The target is a pyridoxamine 5'-phosphate oxidase family protein from Hymenobacteraceae.

Target sequence: MLGELNQTQIDYVLRSQAVGRLGCCAGGQVYIVPITYVYEDPYIYGHTKEGLKVNMMRKNPHVCFEVDIIQNLANWQSVILQGEYEELSGQENQQALEIIKSRITPLLSSEFILPAASPDIHHSITASRLVRVSYRILINHKTGRYEKR

Starting antibody Fv, numbered sequentially along each chain: VH: EVQLQESGPSLVKPSQTLSLTCSVTGDSINIGQLSWIRKFPGNKLEYMGYIIYRDLTYYHPSLKSRISITRDTSKNQHYLQLSSVTTEDTATYYCANRRLEYWGEGTLVTVSA VL: DIVLTQSPATLSVTPGDSVSLSCRASQSISHRLHWYQQKSHESPRLLIKYVEVLESGIPSRFSGSGSGTDFTLSINSVETEDFGMYFCQQRYKEPYTFGGGTKLEIK

Computed backbone of the complex, before any changes:
Amino acid sequence: MLGELNQTQIDYVLRSQAVGRLGCCAGGQVYIVPITYVYEDPYIYGHTKEGLKVNMMRKNPHVCFEVDIIQNLANWQSVILQGEYEELSGQENQQALEIIKSRITPLLSSEFILPAASPDIHHSITASRLVRVSYRILINHKTGRYEKR
Amino acid sequence: EVQLQESGPSLVKPSQTLSLTCSVTGDSINIGQLSWIRKFPGNKLEYMGYIIYRDLTYYHPSLKSRISITRDTSKNQHYLQLSSVTTEDTATYYCANRRLEYWGEGTLVTVSA
Amino acid sequence: DIVLTQSPATLSVTPGDSVSLSCRASQSISHRLHWYQQKSHESPRLLIKYVEVLESGIPSRFSGSGSGTDFTLSINSVETEDFGMYFCQQRYKEPYTFGGGTKLEIK
């Protein structure tokens, strides 16, 4: 059975996961990287080092984001977002850090959560003295698909 | 194409409230978020504040007792109110998106008796 | 508040000249410095974001450089359409602030 996720199912996938794939594009080059994120509609929040993806998103703020739950080849759910990168400062940066810390830290404290699955946020939290960028993606459009047998 | 347009009175008396509307059209702008900027005589620009989703606002500290930024997303409109105006509030007022990529045409508001 | 000081206040040039406009911040603002152009009777237009990133549709004769506290907008071979006001703006820390502007005018 193949189908489309409704909004409640899309929200479940987004709230239940902590790592997704961020797609950015600048100068005709496409770049996809895993990110640790927090979903707070209409935003995806992240915290990362300055580097290639941040430079690309500064050039072109239009991004794609994907997250999924894959049990096997016949049972999976996938959500794709289209949105716009916003770099945060001031009070918005402080609010974003609180959201990220309150949601990600409990997940990372569990011995059943593998740190390698959330490299950007995990490194950000543990290396707080490095230059960091808080950002969010303003979600313009959400779609979801599934297969179930 | 994205377009922003300010509207409201061009003349306001001291002590009154300045009220402006920003109408947003186009298919790529985020209607839930907007900034207000003003330009004084003498080319001095001031970032007045912004509104984002869930009606979270930021206001310039010098204005925070007099300013209100609100929105009606069903009408694609944002509103600026500035109370207790003086002649020092005479300026051209702009609305713009959060990244200041798209600006309205601006509207000159003169405060005089 | 972060103060942005632009110099010179006025720059008179002949079309074809190359020019540089300065913006200096009162504290480090990293790369969160943006440049705007405003011609007479027009709204501000974003030229350059994050110090050096050209906005779509802006001619390649415009470029930006700098970091921290000292930033430069360069125009290689000024054209008649380039005359007007130029502003820098920081969005590193609220309140977000603009420089006082540089007027680029014909000699």
């Amino acid at each position: 059975m193949l189908g489309e996720l409704n909004q409640t199912q899309i929200d479940y996938v987004l709230r239940s996961q902590a790592v997704g794939r961020l797609g950015c594009c600048a100068g005709g080059q496409v770049y996809i990287v895993p990110i640790t994120y927090v979903y707070e509609d209409p935003y995806i929040y992240g915290h990362t080092k300055e580097g290639l993806k941040v430079n690309m998103m500064r050039k072109n703020p239009h991004v794609c984001f994907e997250v999924d739950i894959i049990q096997n080849l016949a049972n999976w759910q996938s959500v794709i977002l289209q949105g716009e990168y916003e770099e945060l400062s001031g009070q918005e940066n402080q609010q974003a850090l609180e959201i990220i810390k309150s949601r990600i830290t409990p997940l990372l404290s569990s011995e059943f959560i593998l740190p390698a699955a959330s490299p950007d946020i995990h490194h950000s939290i543990t290396a707080s003295r490095l230059v960091r960028v808080s950002y969010r993606i303003l979600i313009n459009h959400k779609t979801g698909r599934y297969e179930k047998r | 194409e994205v377009q922003l347009q300010e509207s409201g009175p061009s003349l306001v008396k001291p002590s009154q409230t300045l009220s402006l509307t920003c109408s947003v059209t186009g298919d790529s702008i985020n209607i839930g978020q907007l900034s207000w900027i003003r330009k004084f005589p003498g080319n001095k620009l001031e970032y007045m504040g912004y509104i984002i989703y869930r009606d979270l606002t930021y206001y310039h500290p010098s204005l925070k007792s007099r300013i209100s930024i609100t929105r009606d997303t069903s009408k694609n409109q944002h509103y600026l109110q500035l109370s207790s105006v003086t002649t020092e509030d005479t300026a051209t007022y702009y609305c713009a998106n959060r990244r200041l990529e798209y600006w309205g045409e601006g509207t000159l508001v003169t405060v005089s008796a | 508040d972060i103060v942005l000081t632009q110099s010179p206040a006025t720059l008179s040039v002949t079309p074809g000249d190359s020019v540089s406009l300065s913006c200096r911040a009162s504290q480090s603002i990293s790369h969160r410095l943006h440049w705007y152009q405003q011609k007479s009777h027009e709204s501000p237009r974003l030229l350059i974001k994050y110090v050096e990133v050209l906005e779509s549709g802006i001619p390649s004769r415009f470029s930006g450089s700098g970091s921290g506290t000292d930033f430069t907008l360069s125009i290689n071979s000024v054209e008649t359409e380039d005359f007007g006001m130029y502003f820098c703006q920081q969005r590193y820390k609220e309140p977000y602030t603009f420089g006082g502007g540089t007027k680029l005018e014909i000699k």

All structures and binding changes described here come from prediction, not measurement.

If heavy-chain Asn30Ile and light-chain Lys49Phe and Tyr50His are made, the antibody is predicted to bind far worse. In the starting design, Asn30 rests on target Leu138, Lys49 hydrogen-bonds to the backbone of target Lys59, and Tyr50 lies against target Arg58 and Glu87. The variant cannot be placed reliably on the target, so no single mutation can be blamed. The starting design remains the parent for the next variant.

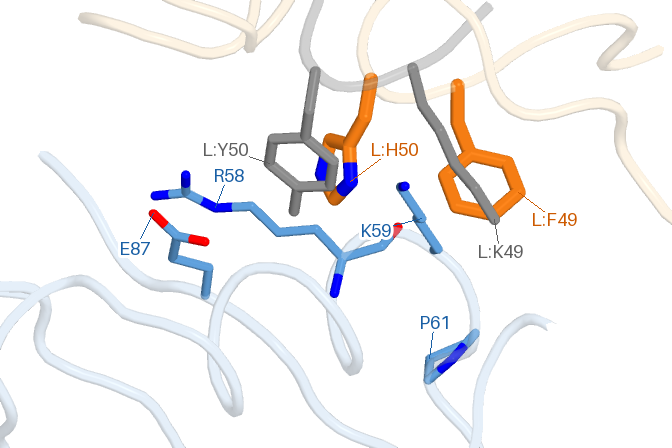
Light-chain Lys49Phe and Tyr50His near target Arg58, Lys59, Pro61 and Glu87, with old side chains gray, new ones orange and target residues blue. Throughout, dashed lines are the polar contacts of just the one model drawn; some don't hold up in repeat predictions, and the text doesn't count them.

With heavy-chain Tyr53Leu in place, predicted binding is stronger than for the parent. This CDR-H2 tyrosine contacts target Pro42, Tyr43 and Leu138. Leucine instead meets target Glu40 and Tyr45, and its backbone hydrogen-bonds to target Gln95. The whole antibody shifts, making new contacts through heavy-chain Ile29, Arg54 and Leu56, so the smaller side chain may allow a better seating. The variant becomes the parent.

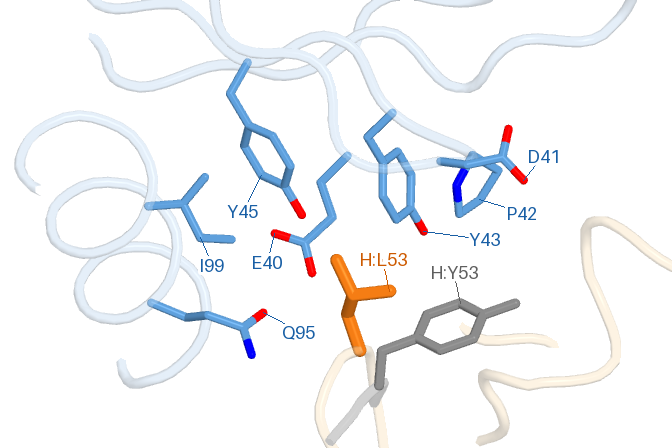
Heavy-chain Tyr53Leu near target Glu40, Pro42, Tyr43, Tyr45 and Gln95, with the old binder laid onto the new pose.

Modeling suggests that, upon light-chain Arg32Tyr, the antibody loses affinity. The CDR-L1 arginine forms a salt bridge with target Glu87 and a hydrogen bond to the backbone of target Leu88. Tyrosine still touches and hydrogen-bonds to Glu87, but a neutral ring apparently cannot replace the charge pairing. Arg32 stays.

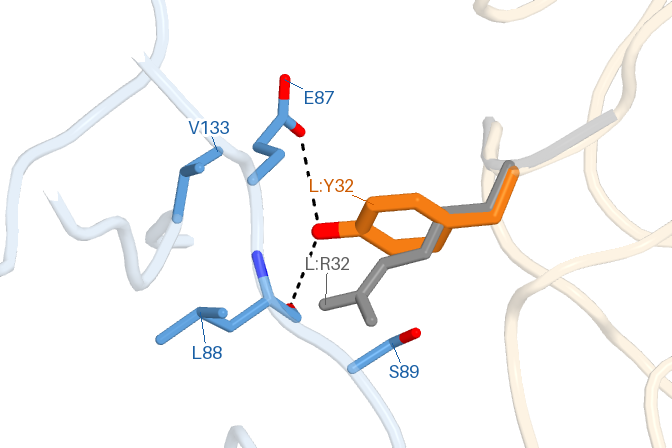
Light-chain Arg32Tyr near target Glu87, Leu88 and Ser89, with the old binder laid onto the new pose.

Computed for heavy-chain Arg98Tyr: much weaker binding. This CDR-H3 arginine pairs with target Glu92, although it also lies near the like charge of target Arg136. Tyrosine reduces the salt bridge to a hydrogen bond, and heavy-chain Arg99 takes over the pairing while several other contacts disappear. The attraction to Glu92 seems to outweigh any repulsion, and Arg98 is retained.

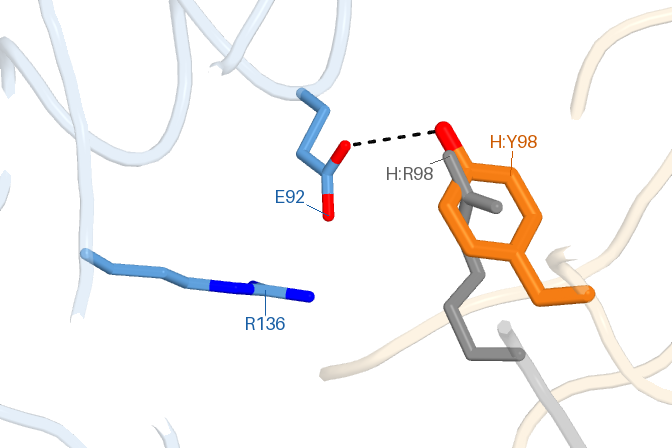
Heavy-chain Arg98Tyr beside target Glu92 and Arg136.

Three changes are made together: heavy-chain Ile29Pro and Ile52Asp, and light-chain Tyr92Leu. The predicted outcome is an improvement. The pose shifts, and position 29 moves from target Pro42 to Asn140. Position 52, formerly against target Glu92, now forms a salt bridge with target Arg136 despite the acidic neighbor. Light-chain position 92 loses a backbone hydrogen bond to target Ser89, while heavy-chain Gln33 gains hydrogen bonds to target Glu86 and Arg136. The new charge pair is a plausible contributor, but the effects cannot be separated. All three mutations are carried forward.

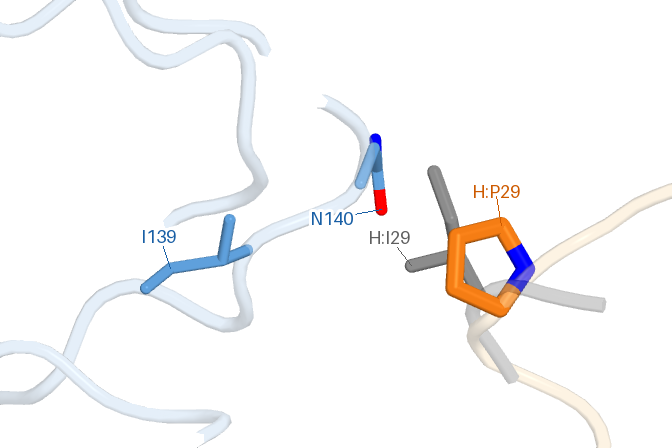
Heavy-chain Ile29Pro near target Ile139 and Asn140, with the old binder laid onto the new pose.

Carrying light-chain Ser30Gly, the antibody probably binds no differently from the parent. Neither residue makes a lasting contact with the target from this CDR-L1 position, so removing the side chain appears to cost little. The parent keeps its serine.

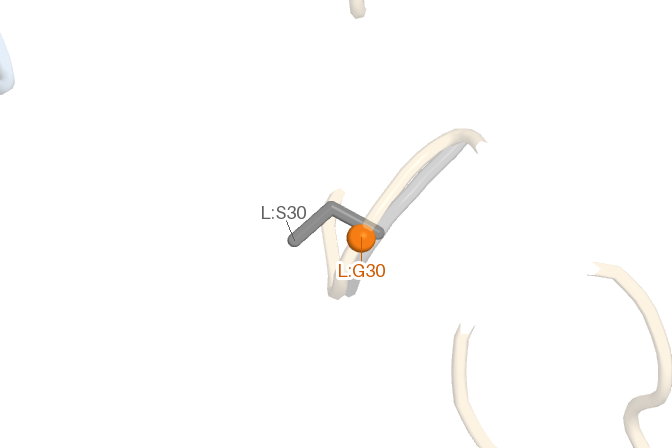
Light-chain Ser30Gly, with no target residue close enough to be drawn.

If light-chain Arg91Asp is made, the antibody is expected to bind better. Both residues hydrogen-bond to target Ser89 through the CDR-L3 backbone, so the direct contact does not explain the gain. Elsewhere, heavy-chain Arg99 gains a salt bridge with target Glu86, heavy-chain Tyr50 a hydrogen bond to target Gln91, and light-chain His31 one to target Arg58, while a few CDR-H3 contacts are lost. The charge reversal may act indirectly, by settling the neighboring loops. Asp91 joins the parent.

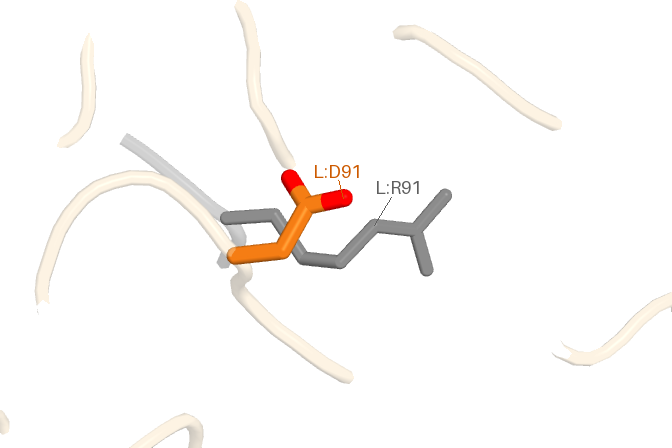
Light-chain Arg91Asp, with no target residue near enough to appear.

With light-chain Tyr50Phe in place, modeled binding is about the same as for the parent. Both rings lie against target Arg58 and Glu87, which suggests that this CDR-L2 position works through its aromatic surface and needs no hydroxyl. The parent is unchanged.

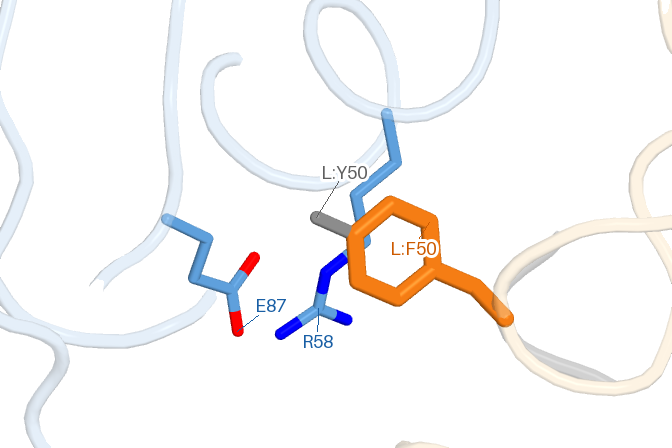
Light-chain Tyr50Phe beside target Arg58 and Glu87.

Modeling suggests that, upon heavy-chain Tyr50Val and Arg54His together with light-chain Tyr50Glu, the antibody loses much of its affinity. In the parent, heavy-chain Tyr50 engages target Gln91 and Glu92, Arg54 pairs with target Glu40, and light-chain Tyr50 covers target Arg58 and Glu87. No dependable pose emerges for the variant. Losing two rings and a charge at once may be too much, though their shares are unknown. None of the mutations is kept.

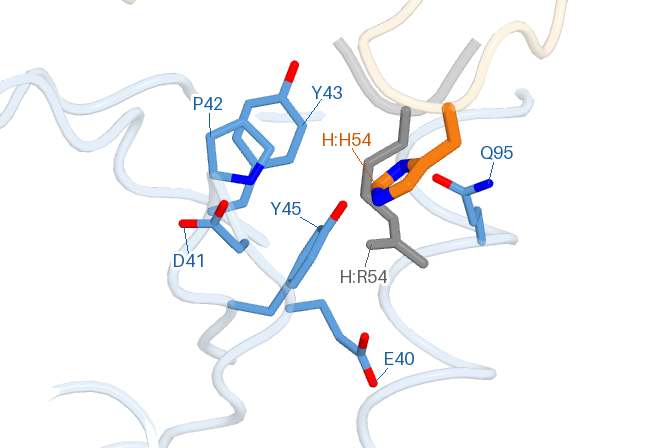
Heavy-chain Arg54His near target Glu40, Asp41 and Tyr43, with the variant laid onto the earlier design's pose.

Computed for heavy-chain Asn30Arg, Leu53Tyr and Arg98Lys: weaker binding. Position 30 trades a hydrogen bond to target Glu84 for a salt bridge with target Asp41. Tyr53 keeps the contacts that leucine now makes with target Pro42 and Tyr43, but exchanges a backbone hydrogen bond to Tyr43 for a hydrogen bond to target Tyr45. Lys98 preserves the pairing with target Glu92. Meanwhile, heavy-chain Pro29 and Gln33 lose contacts. The decline fits the earlier preference for leucine at 53 but cannot be assigned to it alone, and the parent stands.

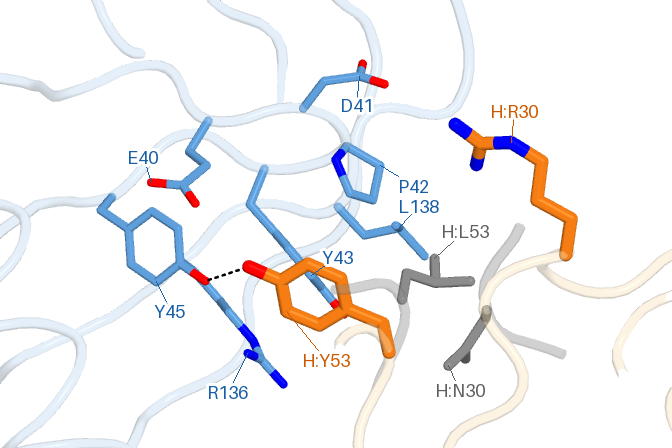
Heavy-chain Leu53Tyr and Asn30Arg near target Asp41, Pro42, Tyr43 and Tyr45.

Two changes are made in heavy-chain CDR-H1: Asn30Thr and Leu34Val. The computed outcome is an improvement. Threonine gives up the asparagine's hydrogen bond to target Glu84 and only grazes the surface, and neither residue at 34 holds a contact with the target. However, heavy-chain Ser28 now bonds to Glu84, and Gln33 reaches target Leu138. The pair may reshape the loop so that its other residues fit better. Both pass into the parent.

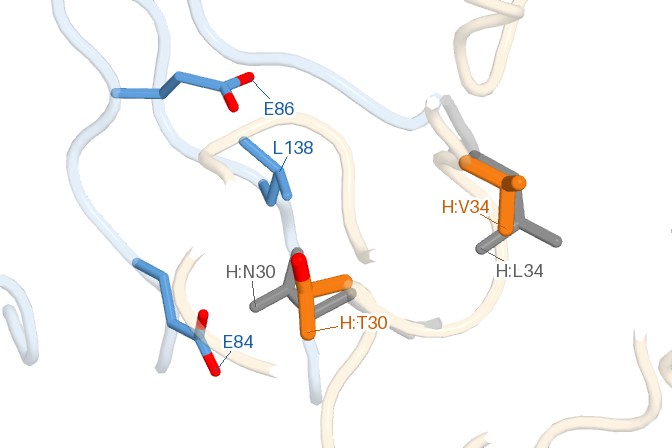
Heavy-chain Asn30Thr and Leu34Val near target Glu84, Glu86 and Leu138.

Carrying light-chain Leu92Asn, the antibody is predicted to bind much as the parent does. Either side chain only brushes target Ser89 and Gly90, so the choice between nonpolar and polar seems to matter little here. Leucine remains.

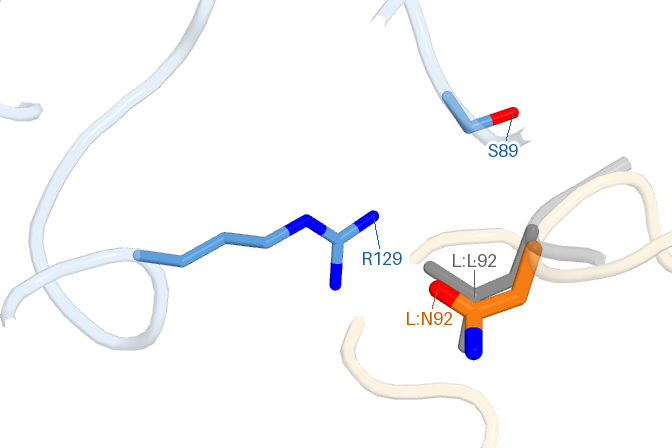
Light-chain Leu92Asn near target Ser89 and Arg129.

If light-chain Tyr50Arg is made, the antibody is expected to bind far worse. Arginine still touches target Arg58 and hydrogen-bonds to its backbone, but loses the contact with target Glu87, and several heavy-chain contacts also vanish. Since phenylalanine is tolerated, the likely causes are the missing ring and a positive charge placed beside Arg58. The mutation is dropped.

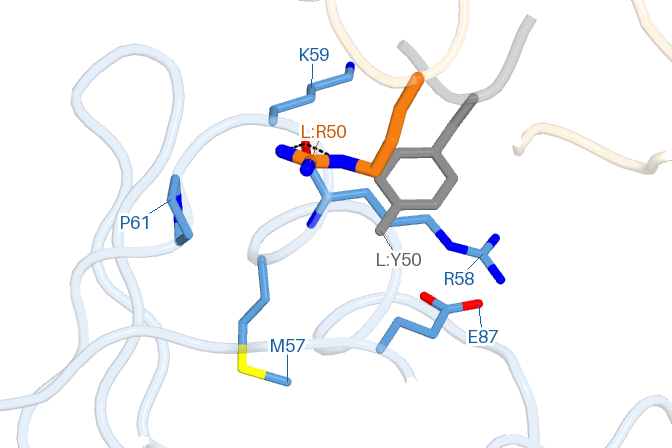
Light-chain Tyr50Arg near target Arg58, Lys59 and Glu87.

With heavy-chain Leu56Tyr and light-chain Lys49His in place, predicted binding is weaker than for the parent. Tyr56 keeps the leucine's contacts with target Gln91 and Glu92, adds a hydrogen bond to Gln91 and reaches target Gln95. His49 bonds to the backbone of target Arg58, which the framework lysine merely skims. These local gains do not explain the decline, which may reflect contacts lost by heavy-chain Ser28, Gln33 and Tyr50. Neither mutation is adopted.

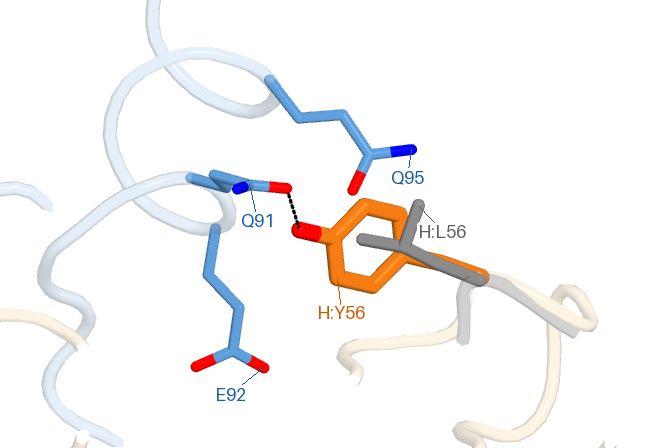
Heavy-chain Leu56Tyr beside target Gln91, Glu92 and Gln95.

Modeling suggests that, upon heavy-chain Thr57Met and Tyr58Ser, the antibody retains its affinity. Position 57 loses its backbone hydrogen bond to target Gln91, while Ser58 makes a hydrogen bond where tyrosine had only a glancing contact. Gln91 also exchanges heavy-chain Tyr50 for light-chain Glu94 as a partner. These trades appear to balance, and the parent is kept.

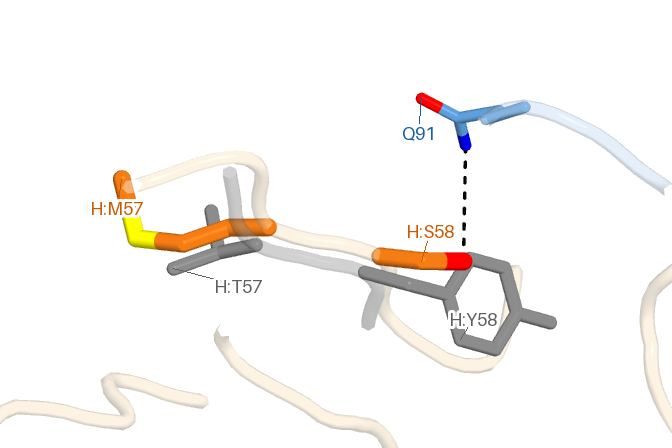
Heavy-chain Thr57Met and Tyr58Ser beside target Gln91.

Computed for heavy-chain Arg54Phe: much weaker binding. Arginine forms a salt bridge with target Glu40 and a hydrogen bond to the backbone of target Asp41. Phenylalanine spreads over target Glu40, Pro42, Tyr43 and Gln95 but can make neither bond, and the salt bridge between heavy-chain Asp52 and target Arg136 is lost too. Broader packing seems a poor substitute for charge at this acidic patch, so Arg54 stays.

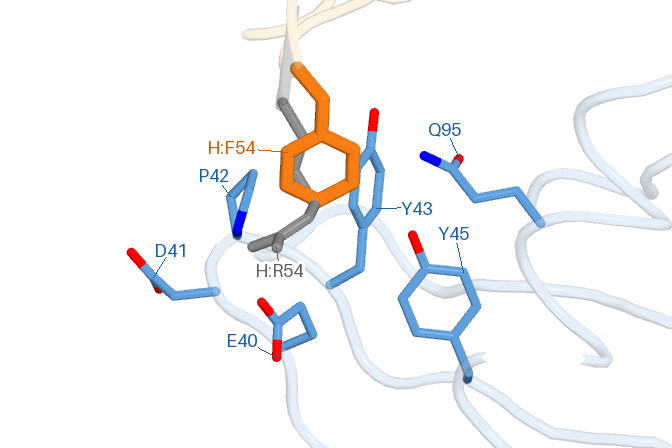
Heavy-chain Arg54Phe near target Glu40, Asp41, Pro42, Tyr43 and Gln95.

The best design overall carries heavy-chain Ile29Pro, Asn30Thr, Leu34Val, Ile52Asp and Tyr53Leu, with light-chain Arg91Asp and Tyr92Leu. Its interface is modeled with confidence, and it is predicted to bind far better than the starting antibody.

Final sequence: VH: EVQLQESGPSLVKPSQTLSLTCSVTGDSPTIGQVSWIRKFPGNKLEYMGYIDLRDLTYYHPSLKSRISITRDTSKNQHYLQLSSVTTEDTATYYCANRRLEYWGEGTLVTVSA VL: DIVLTQSPATLSVTPGDSVSLSCRASQSISHRLHWYQQKSHESPRLLIKYVEVLESGIPSRFSGSGSGTDFTLSINSVETEDFGMYFCQQDLKEPYTFGGGTKLEIK

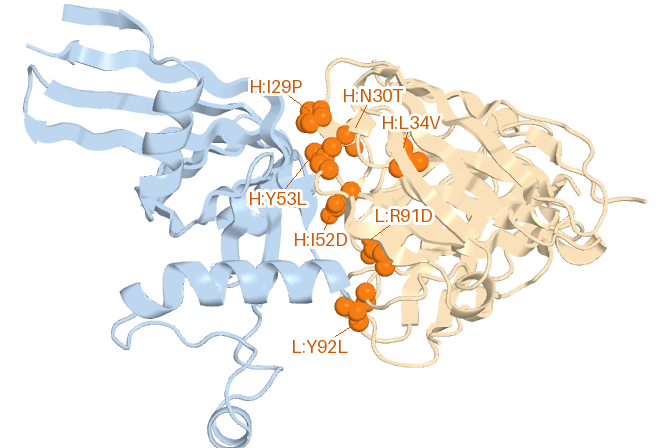
The whole final complex, with the target pale blue, the binder pale orange and side chains that differ from the start as orange spheres.

The predictions favor a binder that meets this target's glutamates with arginines: heavy-chain Arg54 for Glu40, heavy-chain Arg98 for Glu92 and light-chain Arg32 for Glu87. Heavy-chain Arg99 likewise pairs with target Glu84 and Glu86, though it is never varied. An aromatic ring, tyrosine or phenylalanine, is favored at light-chain 50 against target Arg58 and Glu87. Leucine is preferred to tyrosine at heavy-chain 53, beside target Pro42 and Tyr43, and aspartate to arginine at light-chain 91.

In the final model, heavy-chain Asp52 and Gln33 provide polar partners for target Arg136, and heavy-chain Pro29 sits against target Leu138 to Asn140. Asp52 and Pro29, like heavy-chain Thr30 and Val34, are supported only as parts of combinations. Light-chain 30 and 92 and the heavy-chain pair 57 and 58 accept the substitutions tried. The predictions argue against replacing the salt-bridging arginines with aromatic residues, against arginine at light-chain 50, and against adding local contacts at the expense of those elsewhere in the interface.